# Designing a minibinder against a BFD-like [2Fe-2S]-binding domain

The target is a bacterial BFD-like [2Fe-2S]-binding domain-containing protein.

Target sequence: MLVCDCNDVMYDVIKEAVKKHGNNQEAIMEETEAGTVCECCLEVECDKVDLPLPLAIEKALEELAKT

Starting binder sequence: GPPDYRIFIFIERKDGIYKADILLVDKDFNIVKKERIEVDSLEEAIKIGKEKAEEMTKDFPEVVPLADEPLNENRYRIVYAVYEN

All structures and outcomes here are computed predictions, unconfirmed by experiment.

## 1. K34E

The binder's Lys34, on strand 3, rests against target Glu45. Does K34E give stronger predicted binding than the parent sequence, here the starting design?

No, predicted binding weakens, and the change is dropped. Glu34 puts a negative charge beside target Glu45, and the two probably repel.

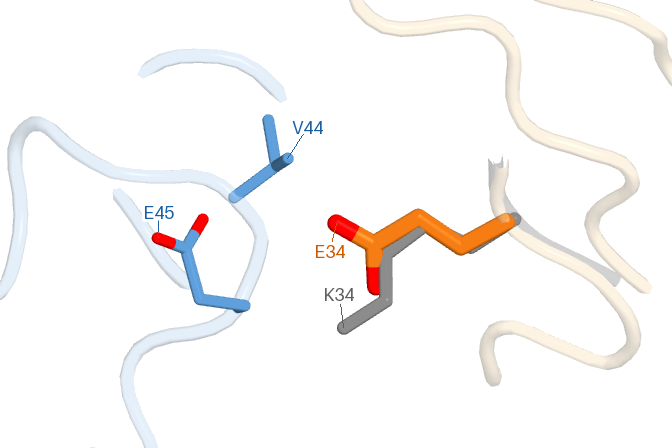
K34E near target Val44 and Glu45, with the old side chain gray, the new one orange and target residues blue. These views use one predicted model apiece and draw its polar contacts as dashes; the discussion ignores those that don't recur across predictions.

## 2. F29D, L71V, R75A, R77K

The binder's loop residue Phe29 lies against target Glu58, Lys59 and Glu62, and its Leu71 against target Asn23. Its Arg75 and Arg77 form salt bridges with target Glu26 and Glu58. Would changing all four improve the design?

No, a large setback is predicted, with no reliable placement of the binder. Lost packing and an added acid facing glutamates may both contribute.

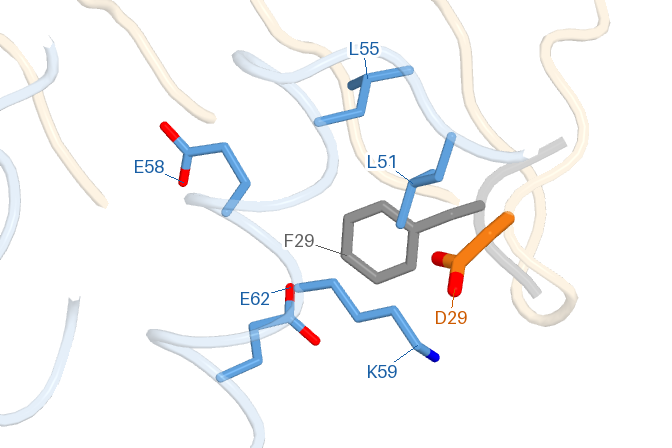
F29D, overlaid on the parent pose, near target Leu51, Leu55, Glu58, Lys59 and Glu62.

## 3. R77K

On binder strand 5, Arg77 pairs with target Glu58. Is R77K alone predicted to strengthen or weaken binding?

It is predicted to weaken it. Lys77 keeps the salt bridge, but binder Arg75 loses its packing against target Glu26. Arginine's reach or shape seems to matter beyond its charge.

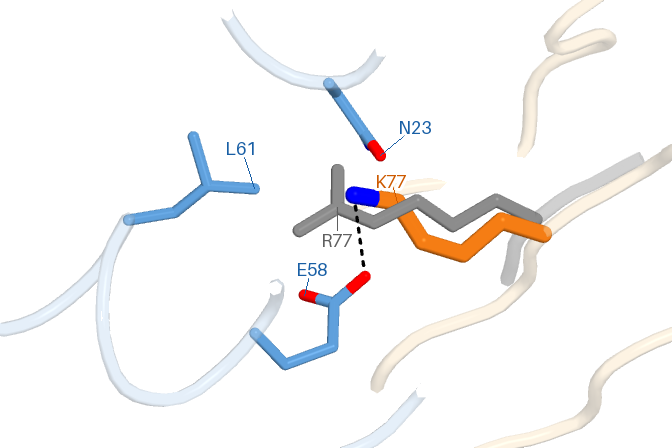
R77K near target Asn23, Glu58 and Leu61.

## 4. R6V, F10W, R75G

On binder strand 1, Arg6 pairs with target Glu62, and Phe10 covers target Val44, Pro54, Leu55 and Glu58. Binder Arg75 meets target Gln25 and Glu26. Do these changes bring stronger predicted binding?

No, predicted binding weakens greatly. The binder sits differently, with its Val6 on target Val44 and Glu45, its Trp10 on target Leu51, and its Gly75 without a lasting partner. Tryptophan's bulk and the lost salt bridges may together disfavor the original arrangement.

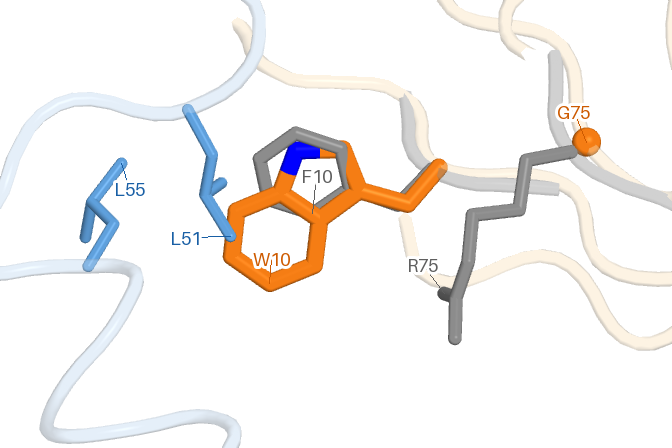
F10W and R75G near target Leu51 and Leu55, with the old binder overlaid on the new pose.

## 5. F10I, F29N, R77I

The binder's Phe10, Phe29 and Arg77 all meet the target helix around Glu58. Would this variant improve on the parent sequence?

No, it is a large predicted setback, and no convincing complex emerges. Removing two rings and a salt bridge probably strips away too much of the interface.

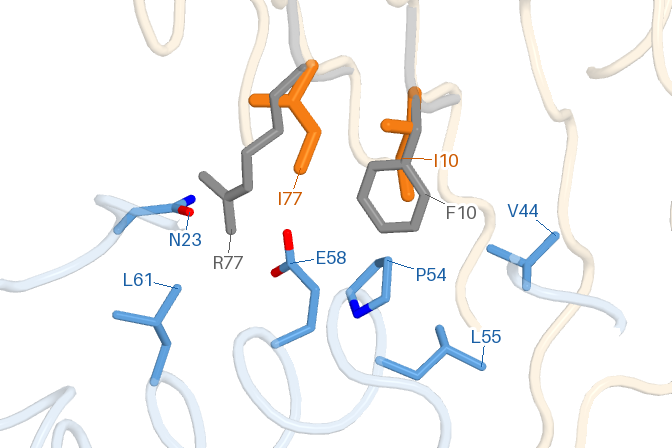
F10I and R77I, overlaid on the parent pose, near target Val44, Pro54, Leu55 and Glu58.

## 6. R36Y

Arg36, on binder strand 3, forms salt bridges with target Glu43 and Glu45. Is R36Y expected to strengthen or weaken binding?

Neither; predicted binding stays about the same, so the parent sequence is kept. Tyr36 finds no stable partner, and binder Lys19 and Phe29 lose contacts with target Glu43 and Glu62, respectively. The contacts do not explain why this costs so little.

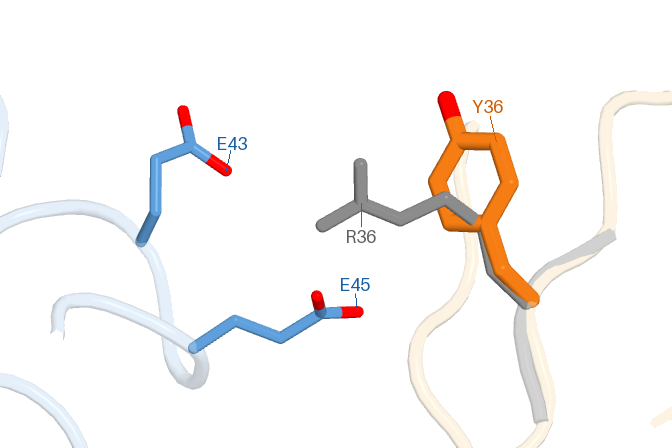
R36Y near target Glu43 and Glu45.

## 7. K34H

Binder Lys34 touches only Glu45 on the target. Does K34H yield stronger modelled binding?

Yes, stronger binding is predicted, and this becomes the parent sequence. His34 contacts target Val44 as well as Glu45, suggesting that a compact ring fits this loop better than a flexible lysine.

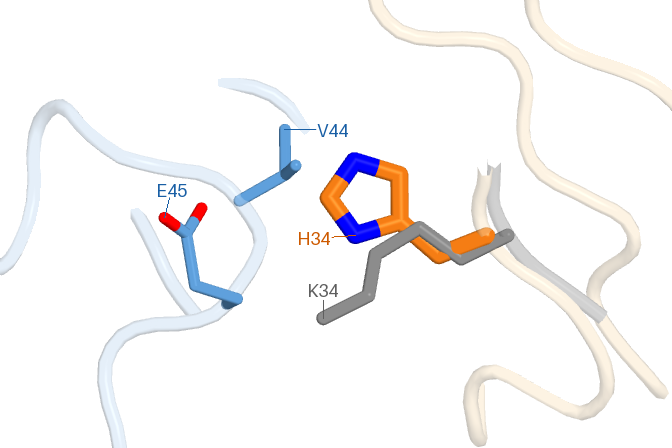
K34H near target Val44 and Glu45.

## 8. R6Q, R36K, E38L

Binder Arg6 pairs with target Glu62, and binder Arg36 with target Glu43 and Glu45. Glu38, on binder strand 3, has no regular target partner. Would adopting these changes improve the design?

Yes, an improvement is predicted, and all three are carried forward. Gln6 hydrogen-bonds to target Glu62, Lys36 bridges to target Glu45, and Leu38 stays out of contact. These contacts do not account for the gain, and no single change can be credited.

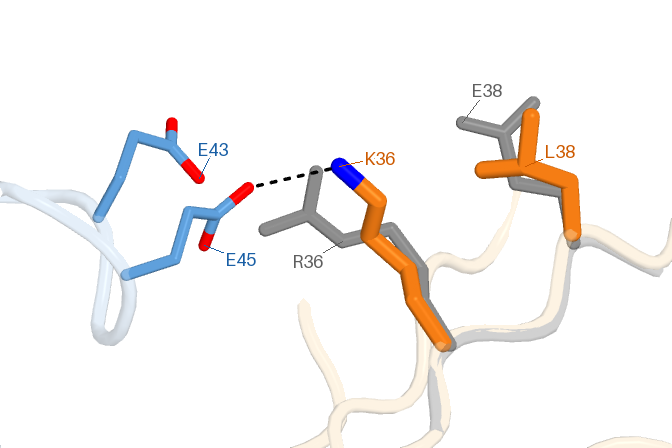
R36K and E38L with target Glu43 and Glu45.

## 9. F29Y

Binder Phe29 now lies across target Leu55, Glu58, Lys59 and Glu62. Is F29Y predicted to strengthen or weaken binding?

Neither; predicted binding holds level, and the change is set aside. Tyr29 keeps most of the packing and hydrogen-bonds to target Glu62, while binder Gln6 loses its bond there. One bond may simply replace the other.

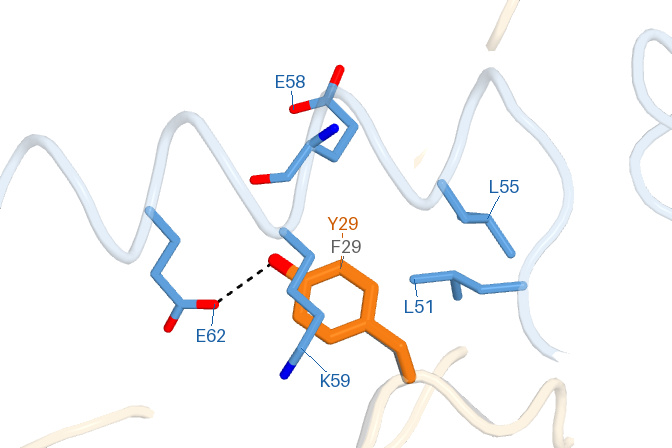
F29Y near target Leu55, Glu58, Lys59 and Glu62.

## 10. N30S

Asn30, in a binder loop, makes no lasting contact with the target. Does N30S bring stronger predicted binding?

No; it roughly matches the parent sequence, which stays. Ser30 is also out of contact, which probably explains the tolerance, although binder Phe29 loses touch with target Leu55.

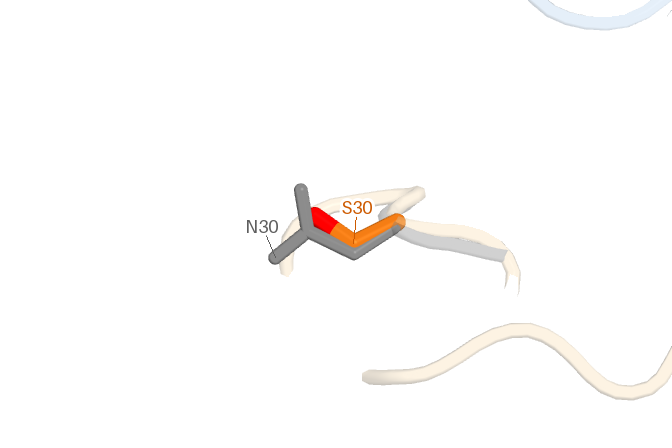
N30S, with no target residue near enough to draw.

## 11. D21S, F29Y, L71A

Asp21, on binder strand 2, touches target Val44 near the like-charged Glu43 and Glu45. Binder Phe29 covers the target helix, and Leu71, on binder strand 4, meets target Asn23. Would this variant be an improvement?

No, a large setback is predicted. Ser21 and Ala71 only graze their partners, and binder Arg75 loses packing against target Glu26. Tyr29 behaves as it did alone, when it was neutral, so suspicion falls on the two shortened side chains.

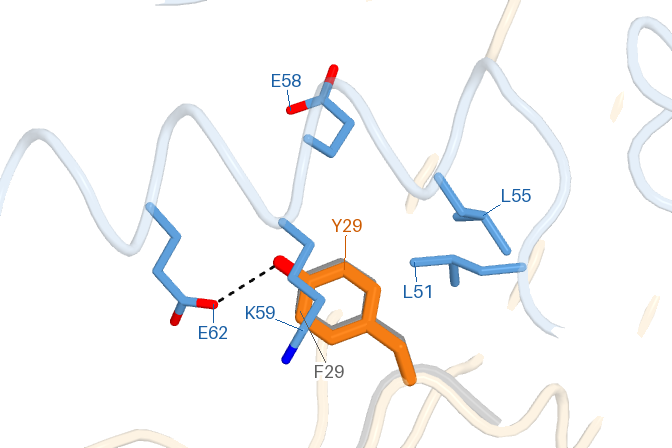
F29Y beside target Leu55, Glu58, Lys59 and Glu62.

## 12. F8M, L71N, R77N

Phe8, on binder strand 1, rests on target Leu55 and Glu58. Binder Leu71 and Arg77 meet target Asn23 and Glu58. Is this variant expected to bind more strongly or more weakly?

Far more weakly, by prediction. Met8 keeps the same partners and Asn71 hydrogen-bonds to the target backbone at Asn23 and Gln25, but Asn77 cannot keep the salt bridge. That loss, with reduced packing by binder Phe29 and His34, may outweigh the new bonds.

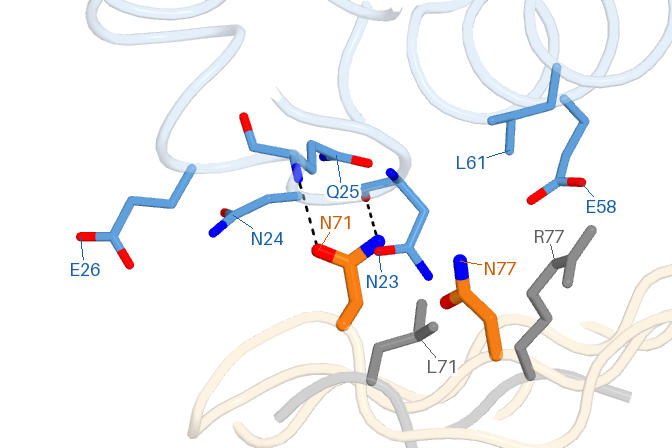
L71N and R77N near target Asn23, Asn24, Gln25 and Glu58.

## 13. Q6F, K19R, L23V, F29Y

Binder Gln6 and Phe29 both contact target Glu62. On binder strand 2, Lys19 pairs with target Glu43 and Leu23 touches target Val44. Do these changes strengthen modelled binding?

No; it is about equal, and the parent sequence stands. Arg19 and Val23 keep their partners, Phe6 rests on target Glu62, and Tyr29 hydrogen-bonds to it. Although binder Val25 now reaches target Leu55, the replacements seem mostly to fill the same roles.

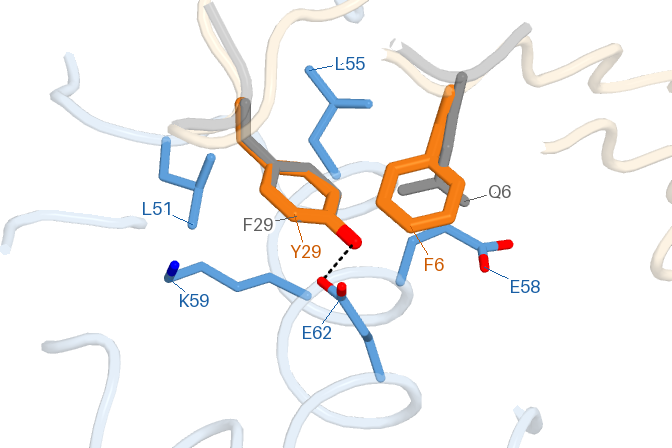
F29Y and Q6F near target Leu55, Glu58, Lys59 and Glu62.

## 14. F10M, L71M, R75H

Binder Phe10 covers target Val44, Pro54, Leu55 and Glu58, while binder Leu71 and Arg75 engage target Asn23, Gln25 and Glu26. Would switching to this variant improve the design?

No, the predicted setback is large. Met71 still meets target Asn23, but Met10 retains only target Pro54 and Leu55, and His75 only target Gln25. Binder His34 and Asn72 also lose contacts, so a looser hold around target Val44 and Glu26 is a plausible cause.

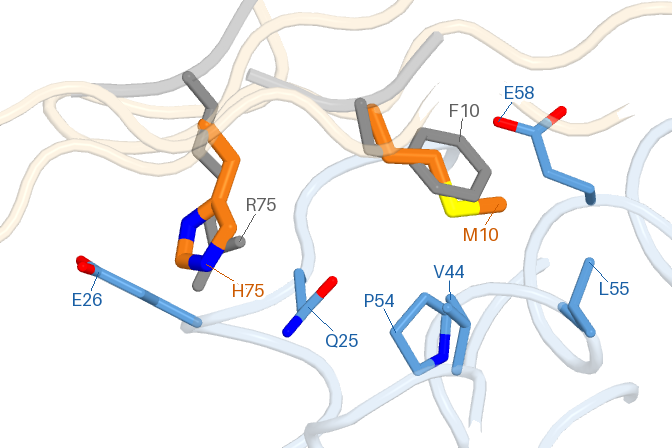
F10M and R75H near target Gln25, Glu26, Val44, Pro54, Leu55 and Glu58.

## 15. L23V, F29Y, K47E, Y83F

Binder Leu23 touches target Val44, and binder Phe29 the target helix. The binder's Lys47 (helix 1) and Tyr83 (strand 5) lack regular target partners. Is this variant predicted to strengthen or weaken binding?

It is predicted to strengthen it, and all four changes join the parent sequence. Val23 keeps its partner, and Tyr29 takes over binder Gln6's hydrogen bond to target Glu62. Binder Val25 reaches target Leu55, and binder Lys36 adds a salt bridge to target Glu43. Since L23V and F29Y also appeared in a neutral variant, the other two changes may help indirectly, though neither is tested alone.

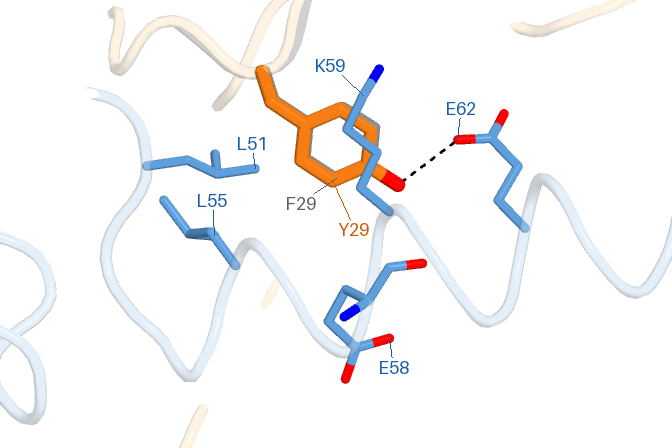
F29Y with target Leu55, Glu58, Lys59 and Glu62.

## 16. K19Y, Y29Q, I31L, H34E

Binder Lys19 and His34 engage the target loop from Glu43 to Glu45, and the binder's loop residues Tyr29 and Ile31 touch target Leu55. Do these changes bring stronger predicted binding?

No, predicted binding falls sharply, and the binder cannot be placed with confidence. Likely contributors are the lost salt bridge, the lost rings and an acid at position 34, which was unfavorable alone.

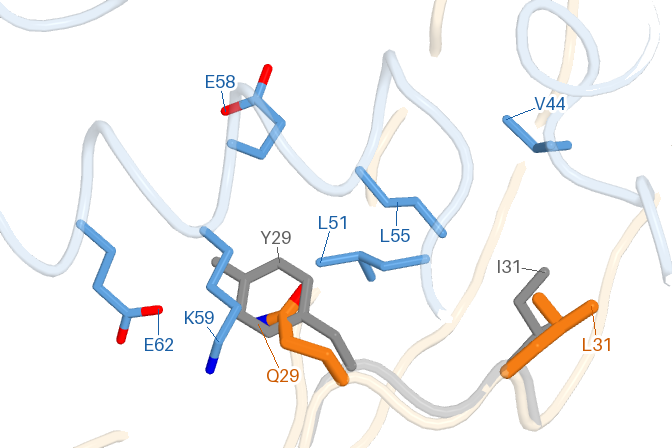
Y29Q and I31L, overlaid on the parent pose, near target Val44, Leu55, Glu58 and Glu62.

## 17. Q6R, Y29F, H34K

Binder Gln6 only brushes target Glu62, binder Tyr29 hydrogen-bonds to it, and binder His34 contacts target Val44 and Glu45. Would restoring the starting residues improve the design?

No, a setback is predicted. Arg6 regains its salt bridge, but Phe29 cannot make the hydrogen bond and Lys34 misses target Val44. The earlier gain from K34H suggests that losing histidine is part of the cost.

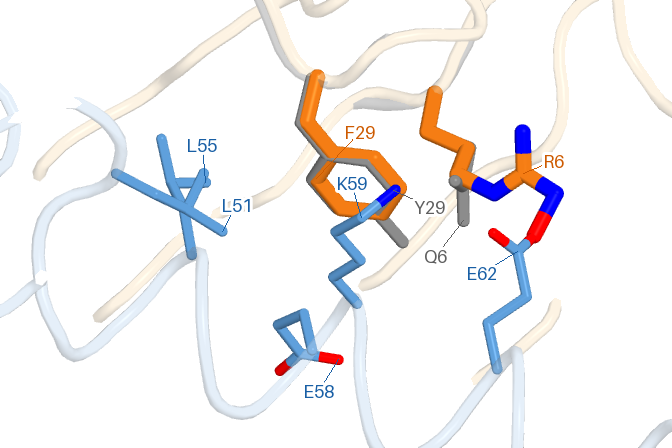
Y29F and Q6R near target Leu55, Glu58, Lys59 and Glu62.

## 18. F8M, Y29E, I31Q, R77Q

Binder Phe8, Tyr29 and Ile31 gather around target Leu55, and binder Arg77 pairs with target Glu58. Is this variant predicted to strengthen or weaken binding?

It is predicted to weaken it greatly, leaving no dependable pose. The changes probably erode hydrophobic packing while turning the local charge against an acidic helix.

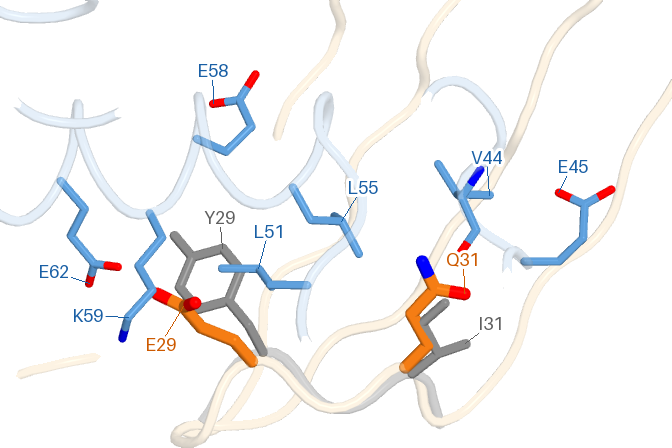
Y29E and I31Q, overlaid on the parent pose, near target Val44, Leu55, Glu58 and Glu62.

## The resulting design

Variant 15 is the best overall, with a confidently modelled interface and far better predicted binding than the start. It carries R6Q, L23V, F29Y, K34H, R36K, E38L, K47E and Y83F.

Final sequence: GPPDYQIFIFIERKDGIYKADIVLVDKDYNIVKHEKILVDSLEEAIEIGKEKAEEMTKDFPEVVPLADEPLNENRYRIVYAVFEN

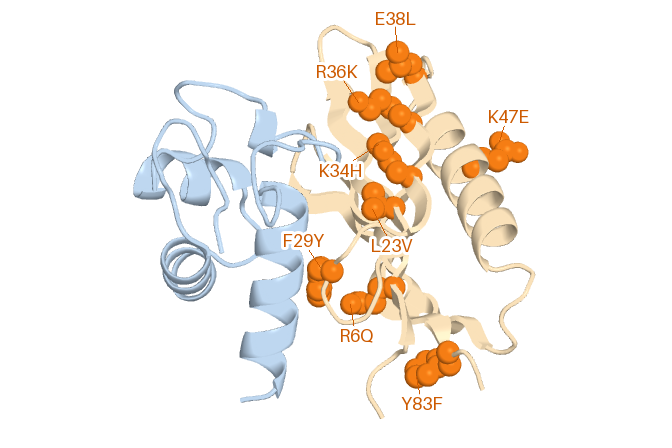
The whole final complex, with the target pale blue, the binder pale orange and side chains that differ from the start as orange spheres.

## What this target wants from a binder

The predictions favor hydrophobic cover over target Val44, Pro54 and Leu55. The binder supplies it through Phe8, Phe10 and either Phe or Tyr at 29, supported by aliphatic residues at 23, 25 and 31. At binder position 34, histidine does better than lysine, and glutamate worse.

Around this patch, the target's glutamates take basic or polar partners. Binder Arg77 pairs with target Glu58 and is preferred over lysine. Binder Arg75 and Asn72 engage target Glu26, while binder Leu71 rests on target Asn23. Binder Lys19 and Lys36 face the target's Glu43–Glu45 loop, although binder positions 6 and 36 can do without a positive charge.

The predictions disfavor adding acids opposite these glutamates, or giving up the central rings, Leu71 or the strand 5 arginines. Apart from K34E and R77K, those warnings rest on combined changes, so each position's share remains uncertain.